# Editing a nanobody against barstar

The target is the RNase (barnase) inhibitor barstar from Micromonospora.

Target sequence: MTVCRDAAPELPGATVLSGATARTRPALFAALAGALTLPAHLGSTWDALSDVLRDRLDAGPLTLLIIDAGELLVDEPTGQYALLFAVFGDLATSAPHPLRVVLHGASPADR

Starting nanobody, numbered sequentially: EVQLVESGGGLVQAGGSLRLSCVASGITISDHDMAWYRQPPGNERDWVATIAERLIAYADSVKGRFTVSRDNAKNTLYLQMNSLEPEDTATYYCWDGDEKIWGQGTLVTVSS

Co-folded model of the target and the binder:
Amino acid sequence: MTVCRDAAPELPGATVLSGATARTRPALFAALAGALTLPAHLGSTWDALSDVLRDRLDAGPLTLLIIDAGELLVDEPTGQYALLFAVFGDLATSAPHPLRVVLHGASPADR
Amino acid sequence: EVQLVESGGGLVQAGGSLRLSCVASGITISDHDMAWYRQPPGNERDWVATIAERLIAYADSVKGRFTVSRDNAKNTLYLQMNSLEPEDTATYYCWDGDEKIWGQGTLVTVSS
């Protein structure tokens, strides 16, 4: 996981998500589902998201660029933000293809 | 009515251990994201740990020292606190993230 504090990086092939559109868990799940063409009935739990992203990583690698990262889940309790990064961390070590997450505008340490 | 009742707080010397309990009623804790928070004297509540179905996350300040767990048969959430430091002094709260409710809190005082 990489944090970039300056201008937004250009990452060809990356899926781009704005933290500004993902200030809550439902908004984040909707934004991810749209950006990655995930099942329309994506569950509402963190474990459900983990399962669906793992299925996506069966098909190939994924790079997520999250811009406006300081706004990501900012309207949720801190534990929800931490669970998101538990999902990413688990997938990065256990999924069949690599997951790369790049945060622009903030770092996990800022929370 | 959903209720969360914490217990197990007390006075302990630095380096010591305590286990906190949070007994839930009106919910099945295995179905909810459950968390521990703490409020140091004169400060805001800080997140400590969250447990979802399979996923667990900890604040950096407690990683390796604290363990969250639950006993589904007793509908009870636990926080095992080891290697306690004076900075861990706080009122500890149980939180149900789905119902958005707090327990009443249990005081932990860590003396040097």
């Amino acid at each position: 996981m990489t944090v970039c504090r300056d201008a937004a990086p250009e990452l060809p092939g990356a899926t781009v998500l704005s933290g500004a559109t993902a200030r809550t868990r439902p908004a984040l799940f909707a934004a991810l589902a749209g950006a990655l063409t995930l099942p329309a009935h994506l569950g509402s739990t963190w474990d459900a998201l983990s399962d669906v992203l793992r299925d996506r990583l069966d098909a190939g690698p994924l790079t997520l660029l999250i811009i406006d990262a300081g706004e990501l889940l900012v309207d949720e309790p801190t534990g929800q933000y931490a669970l998101l990064f538990a999902v990413f961390g688990d997938l990065a070590t256990s999924a069949p293809h690599p997951l790369r997450v790049v945060l622009h505008g903030a770092s996990p340490a800022d929370r | 009515e959903v209720q969360l009742v914490e217990s197990g707080g007390g006075l302990v010397q630095a380096g010591g251990s305590l286990r906190l309990s949070c007994v839930a009623s009106g919910i099945t804790i295995s179905d909810h994201d459950m968390a521990w928070y703490r409020q140091p004297p004169g400060n805001e509540r800080d997140w400590v740990a969250t447990i979802a179905e399979r996923l667990i996350a900890y604040a950096d300040s407690v990683k390796g020292r604290f363990t969250v767990s639950r006993d589904n048969a007793k509908n009870t959430l636990y926080l095992q606190m080891n290697s306690l430091e004076p900075e861990d002094t706080a009122t500890y709260y149980c939180w149900d993230g789905d119902e958005k409710i707090w327990g009443q809190g249990t005081l932990v005082t860590v003396s040097s």

The structures and binding effects described here are computed predictions, not measurements.

## 1. What does D33P+A52V+A57P do?

Binder D33 forms a salt bridge with target R25. A52 grazes target D47 and L83, and A57 rests on target A82.

Prediction: Binding is far weaker, so the starting design stays. No reliable pose emerges. Losing the salt bridge may hurt, as may rigid prolines.

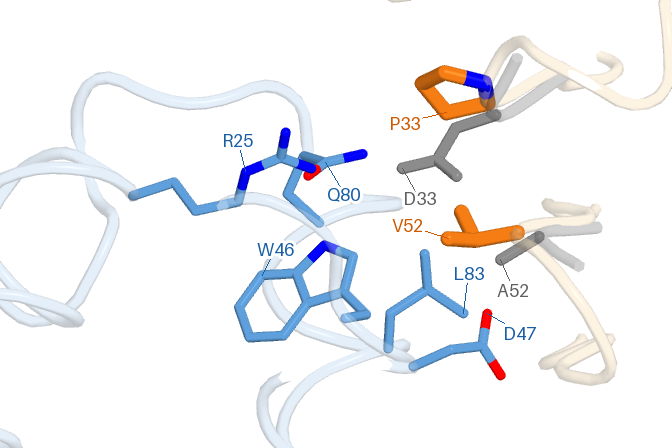
D33P and A52V overlaid on the earlier pose near target R25, D47 and L83, with old side chains gray, new ones orange and target residues blue. Throughout, dashed lines are the polar contacts of just the one model drawn; the text goes by what most predictions agree on, which may be fewer bonds.

## 2. How does A52T+A57L+K100R fare?

Binder A52 skims target D47 and L83, A57 meets target A82, and K100 hardly reaches target E76.

Prediction: The modelled interface improves greatly, and all three edits carry forward. T52 packs against target L83, L57 covers target A82, L83 and A86, and R100 forms a salt bridge with target E76. Covering that hydrophobic helix face probably helps, though no edit is tested alone.

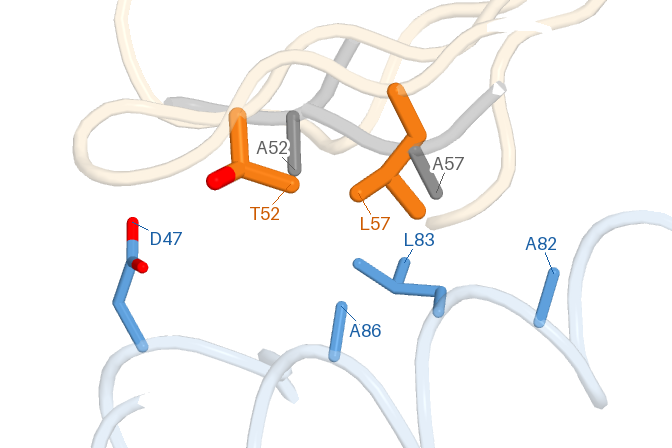
A57L and A52T beside target D47, A82, L83 and A86.

## 3. What about E53P+L57Y+D98R?

Binder E53 hydrogen-bonds through its backbone to target D47, despite their like charges. L57 covers the hydrophobic helix, and D98 pairs with target R25.

Prediction: The variant is far inferior by the score and is dropped. P53 loses the backbone bond, Y57 leaves target A82 and bonds to target D90, and R98 bonds to target S44. Replacing R25's partner with a positive charge is a plausible cost.

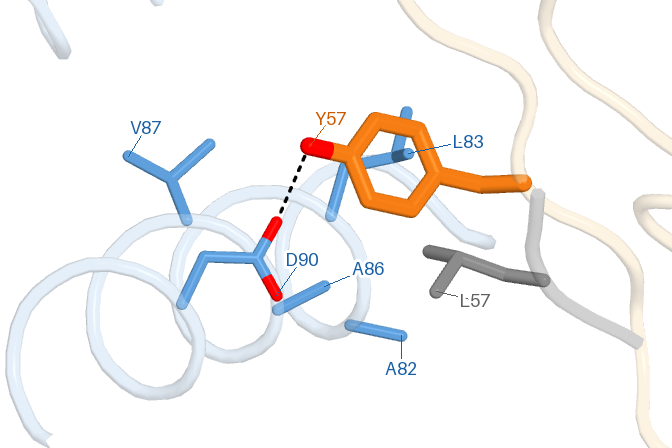
L57Y with target A82, L83, A86 and D90.

## 4. What follows from E53W+R54T+D98N?

Binder E53 bonds to target D47, R54 engages target S50 and D51, and D98 pairs with target R25.

Prediction: It underperforms heavily in silico and is discarded. The pose shifts: W53 grazes target D47, T54 hydrogen-bonds to it, and N98 finds no stable partner. The lost salt bridges to D51 and R25 may be responsible.

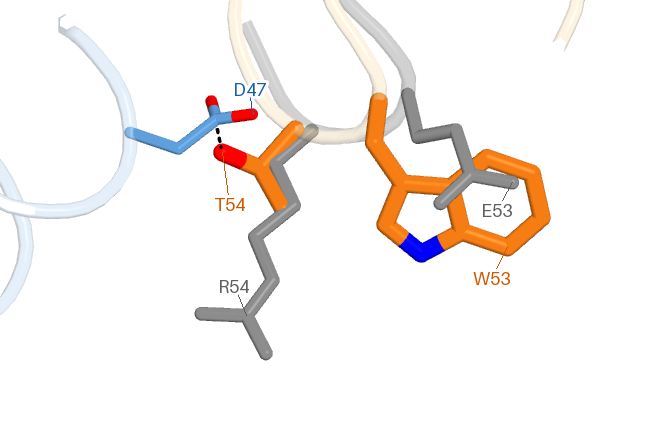
R54T and E53W near target D47, with the old binder overlaid on the new pose.

## 5. How does T52G+G97A+D98N compare?

Binder T52 leans on target L83. Target R25 receives a backbone hydrogen bond from binder G97 and a salt bridge from D98.

Prediction: Binding is much stronger in the model, making this the best design so far. G52 just brushes target D47, as A97 does target R25. N98 hydrogen-bonds to target R25 and S44, while binder D33 gains target T45 and the backbone of W46. Glycine may let the loops settle differently. D98N also appeared in step 4, so any benefit seems to depend on context.

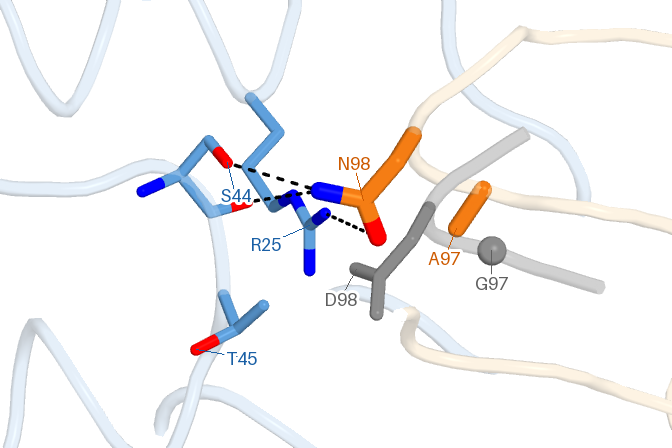
D98N and G97A beside target R25, S44 and T45.

## 6. What does D33T+L57M+W95L do?

Binder D33 engages target R25, T45 and W46. L57 lies along the hydrophobic helix, and W95 rests on target P77 and Q80.

Prediction: This is far inferior by the score, leaving step 5's design in place. Without a dependable pose, the lost charge and smaller side chain at 95 are only suspects.

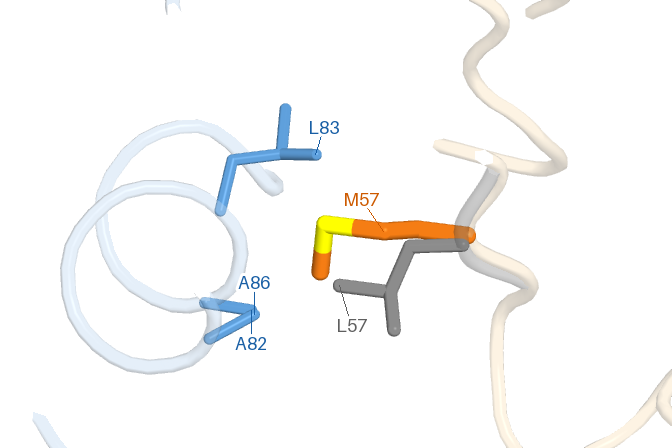
L57M overlaid on the earlier pose near target A82, L83 and A86.

## 7. What about D33M+L57I+A97K?

Binder D33 pairs with target R25, which A97 only grazes. L57 spans target A82, L83 and A86.

Prediction: Expected binding is much weaker, and nothing is kept. The placement is uncertain, but removing an acid and adding lysine near R25 could create repulsion.

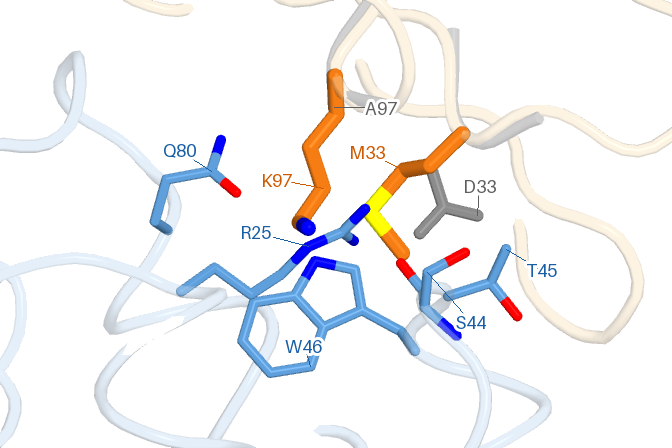
D33M and A97K overlaid on the earlier pose near target R25, T45 and W46.

## 8. How does D33L+T50N+R100K fare?

Binder D33 and R100 form salt bridges with target R25 and E76, respectively. T50 touches target L83.

Prediction: The variant badly underperforms the best design so far in silico. No convincing pose is found, though leucine's inability to pair with R25 may matter.

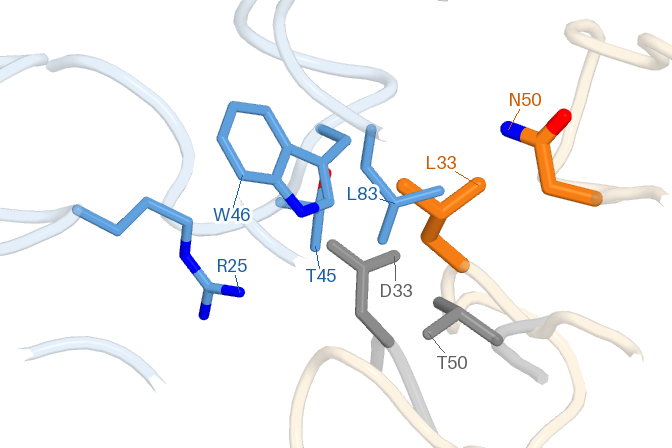
D33L and T50N with target R25, T45, W46 and L83.

## 9. What follows from D31V+L57M+R100L?

Binder D31 skims target T45, L57 covers the hydrophobic helix, and R100 pairs with target E76.

Prediction: Computed binding is about the same, so step 5's design stays. V31 remains peripheral, M57 keeps leucine's contacts, and L100 loses the salt bridge. Unless the edits offset one another, that bridge appears dispensable.

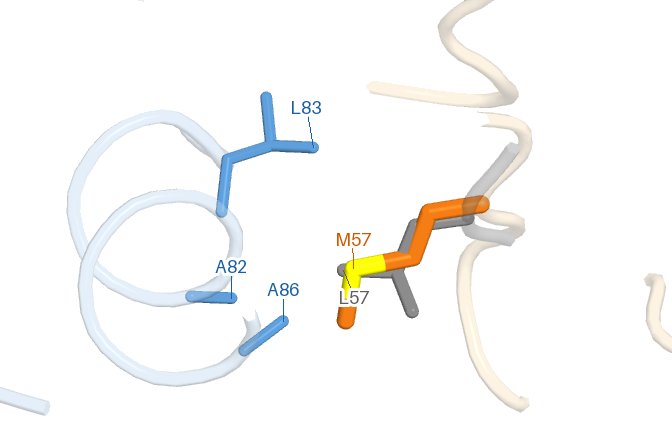
L57M against target A82, L83 and A86.

## 10. How does G52Q+E53L+N98T compare?

Binder G52 brushes target D47, to which E53's backbone bonds. N98 hydrogen-bonds to target R25 and S44.

Prediction: The modelled interface deteriorates sharply, and the edits are dropped. Q52 meets target T45 and D47, and L53 keeps the backbone bond. However, T98 loses its hydrogen bonds and binder L57 leaves target A82 and A86, which probably outweighs the gains.

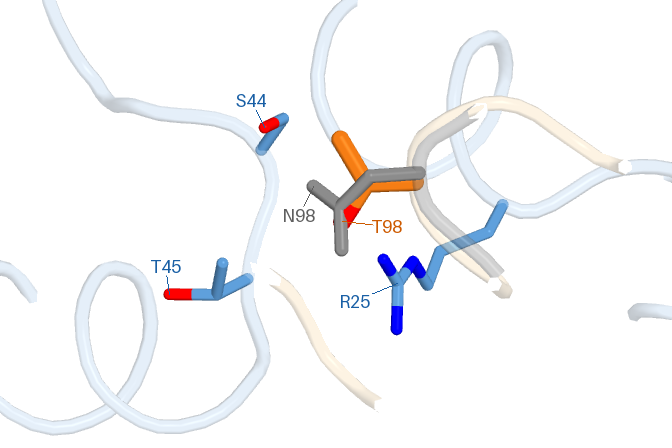
N98T near target R25, S44 and T45.

## 11. What does G52T+E53P+N98D do?

Binder G52 sits by target D47, E53's backbone bonds to it, and N98 links target R25 and S44.

Prediction: It is far inferior to step 5's design by the score. There is no trustworthy pose to explain why, although proline could disrupt the backbone bond.

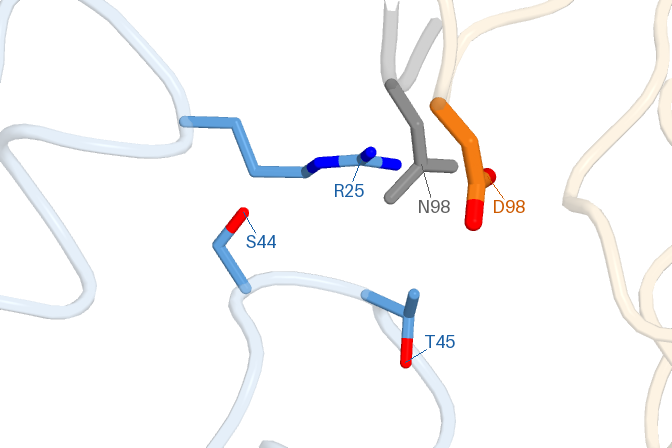
N98D with target R25, S44 and T45.

## 12. What about D33P+R54M+L57N?

Binder D33 pairs with target R25, R54 grips target D47 and D51, and L57 covers the hydrophobic helix.

Prediction: Modelled binding is far weaker, so the edits are discarded. The pose is unresolved. Removing charged partners and putting a polar group on a greasy patch could each hurt.

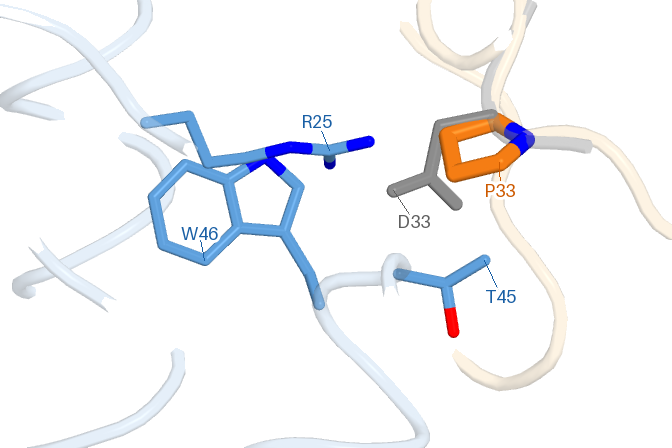
D33P overlaid on the earlier pose near target R25, T45 and W46.

## 13. How does D31A+T50I+G52Y fare?

Binder D31 and G52 lightly touch target T45 and D47, respectively, while T50 rests on target L83.

Prediction: It underperforms by a wide margin in silico and is set aside. A31 stays peripheral, I50 adds target G79, and Y52 meets target W46, D47, L83 and V87. Binder E53 loses its backbone bond, suggesting the bulk displaces the loop.

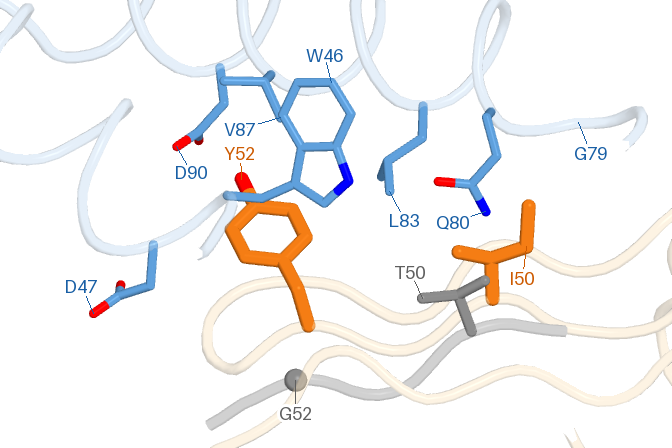
G52Y and T50I among target W46, D47, G79, L83 and V87.

## 14. What follows from A97E+N98D+R100N?

Binder A97 grazes target R25, N98 bonds to target R25 and S44, and R100 pairs with target E76.

Prediction: The modelled interface deteriorates greatly, and step 5's design stays. In a shifted pose, E97 pairs with R25 and contacts target T45 and W46, while D98 and N100 largely disengage. Binder D33 loses its salt bridge, so the acids may compete for R25.

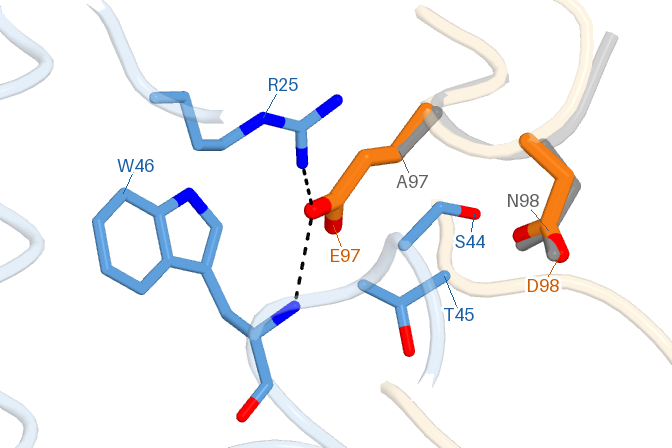
A97E and N98D near target R25, S44, T45 and W46, with the old binder overlaid on the new pose.

## 15. How does E53D+R54Q+N98E compare?

Binder E53 and R54 both bond to target D47, and R54 also pairs with target D51. N98 bonds to target R25 and S44.

Prediction: Expected binding is much weaker, so nothing carries forward. D53 and Q54 retain backbone bonds, and E98 forms a salt bridge with R25. Losing the bonds to D51 and S44, with D53's charge close to D47, likely costs more.

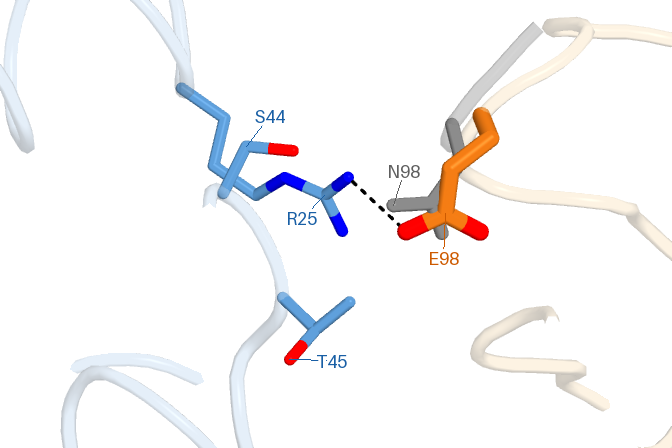
N98E beside target R25, S44 and T45.

## 16. What does T50V+G52N+L55W do?

Binder T50 touches target L83, and G52 skims target D47. L55 packs against target W46 and L83, its backbone bonding to D47.

Prediction: The variant is far inferior by the score and is dropped. V50 keeps L83, N52 makes only glancing contact, and W55 spreads to target S50, A86, V87 and D90 but loses the backbone bond. Binder Y37 and W47 lose target Q80 and L83, respectively, perhaps through crowding.

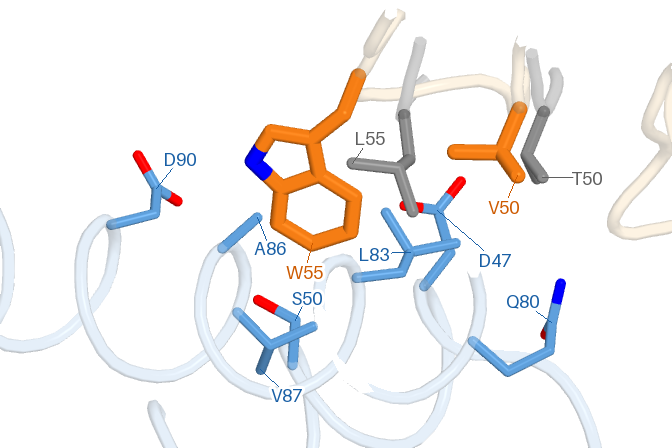
L55W and T50V with target D47, S50, L83, A86, V87 and D90.

## What this target wants

The overall best is step 5's design, far superior to the start by the score. It carries A52G+A57L+G97A+D98N+K100R, and its interface is predicted with confidence.

Final sequence: EVQLVESGGGLVQAGGSLRLSCVASGITISDHDMAWYRQPPGNERDWVATIGERLILYADSVKGRFTVSRDNAKNTLYLQMNSLEPEDTATYYCWDANERIWGQGTLVTVSS

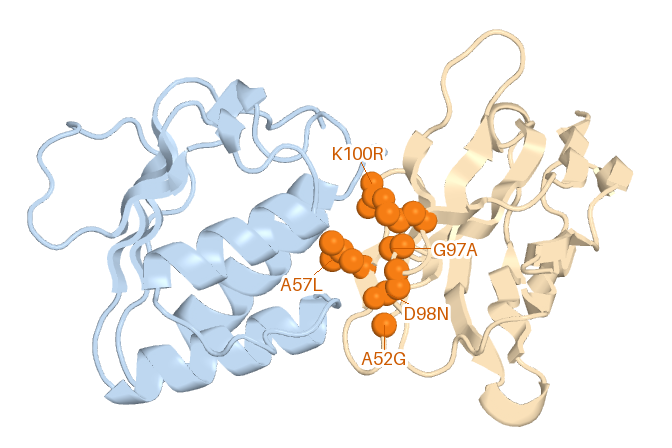
The final complex, with the target pale blue, the binder pale orange and side chains that differ from the start as orange spheres.

Because edits came in groups, individual preferences are inferences. The predictions favor a binder with aspartate at 33 facing target R25, arginine at 54 facing target D47 and D51, and asparagine at 98 linking target R25 and S44.

They also favor medium-sized hydrophobic side chains: leucine at 55 against target W46 and L83, and leucine or methionine at 57 over target A82, L83 and A86. Binder T50 adds to this packing, while Y37, W47, W95 and W102 cover target P77 through Q80. Binder positions 31 and 100 appear more forgiving.

The predictions argue for keeping binder position 52 small and preserving the backbone bonds from 53–55 to target D47. They disfavor prolines in these loops, bulky aromatics at 52–57, and trading established polar bonds for extra packing.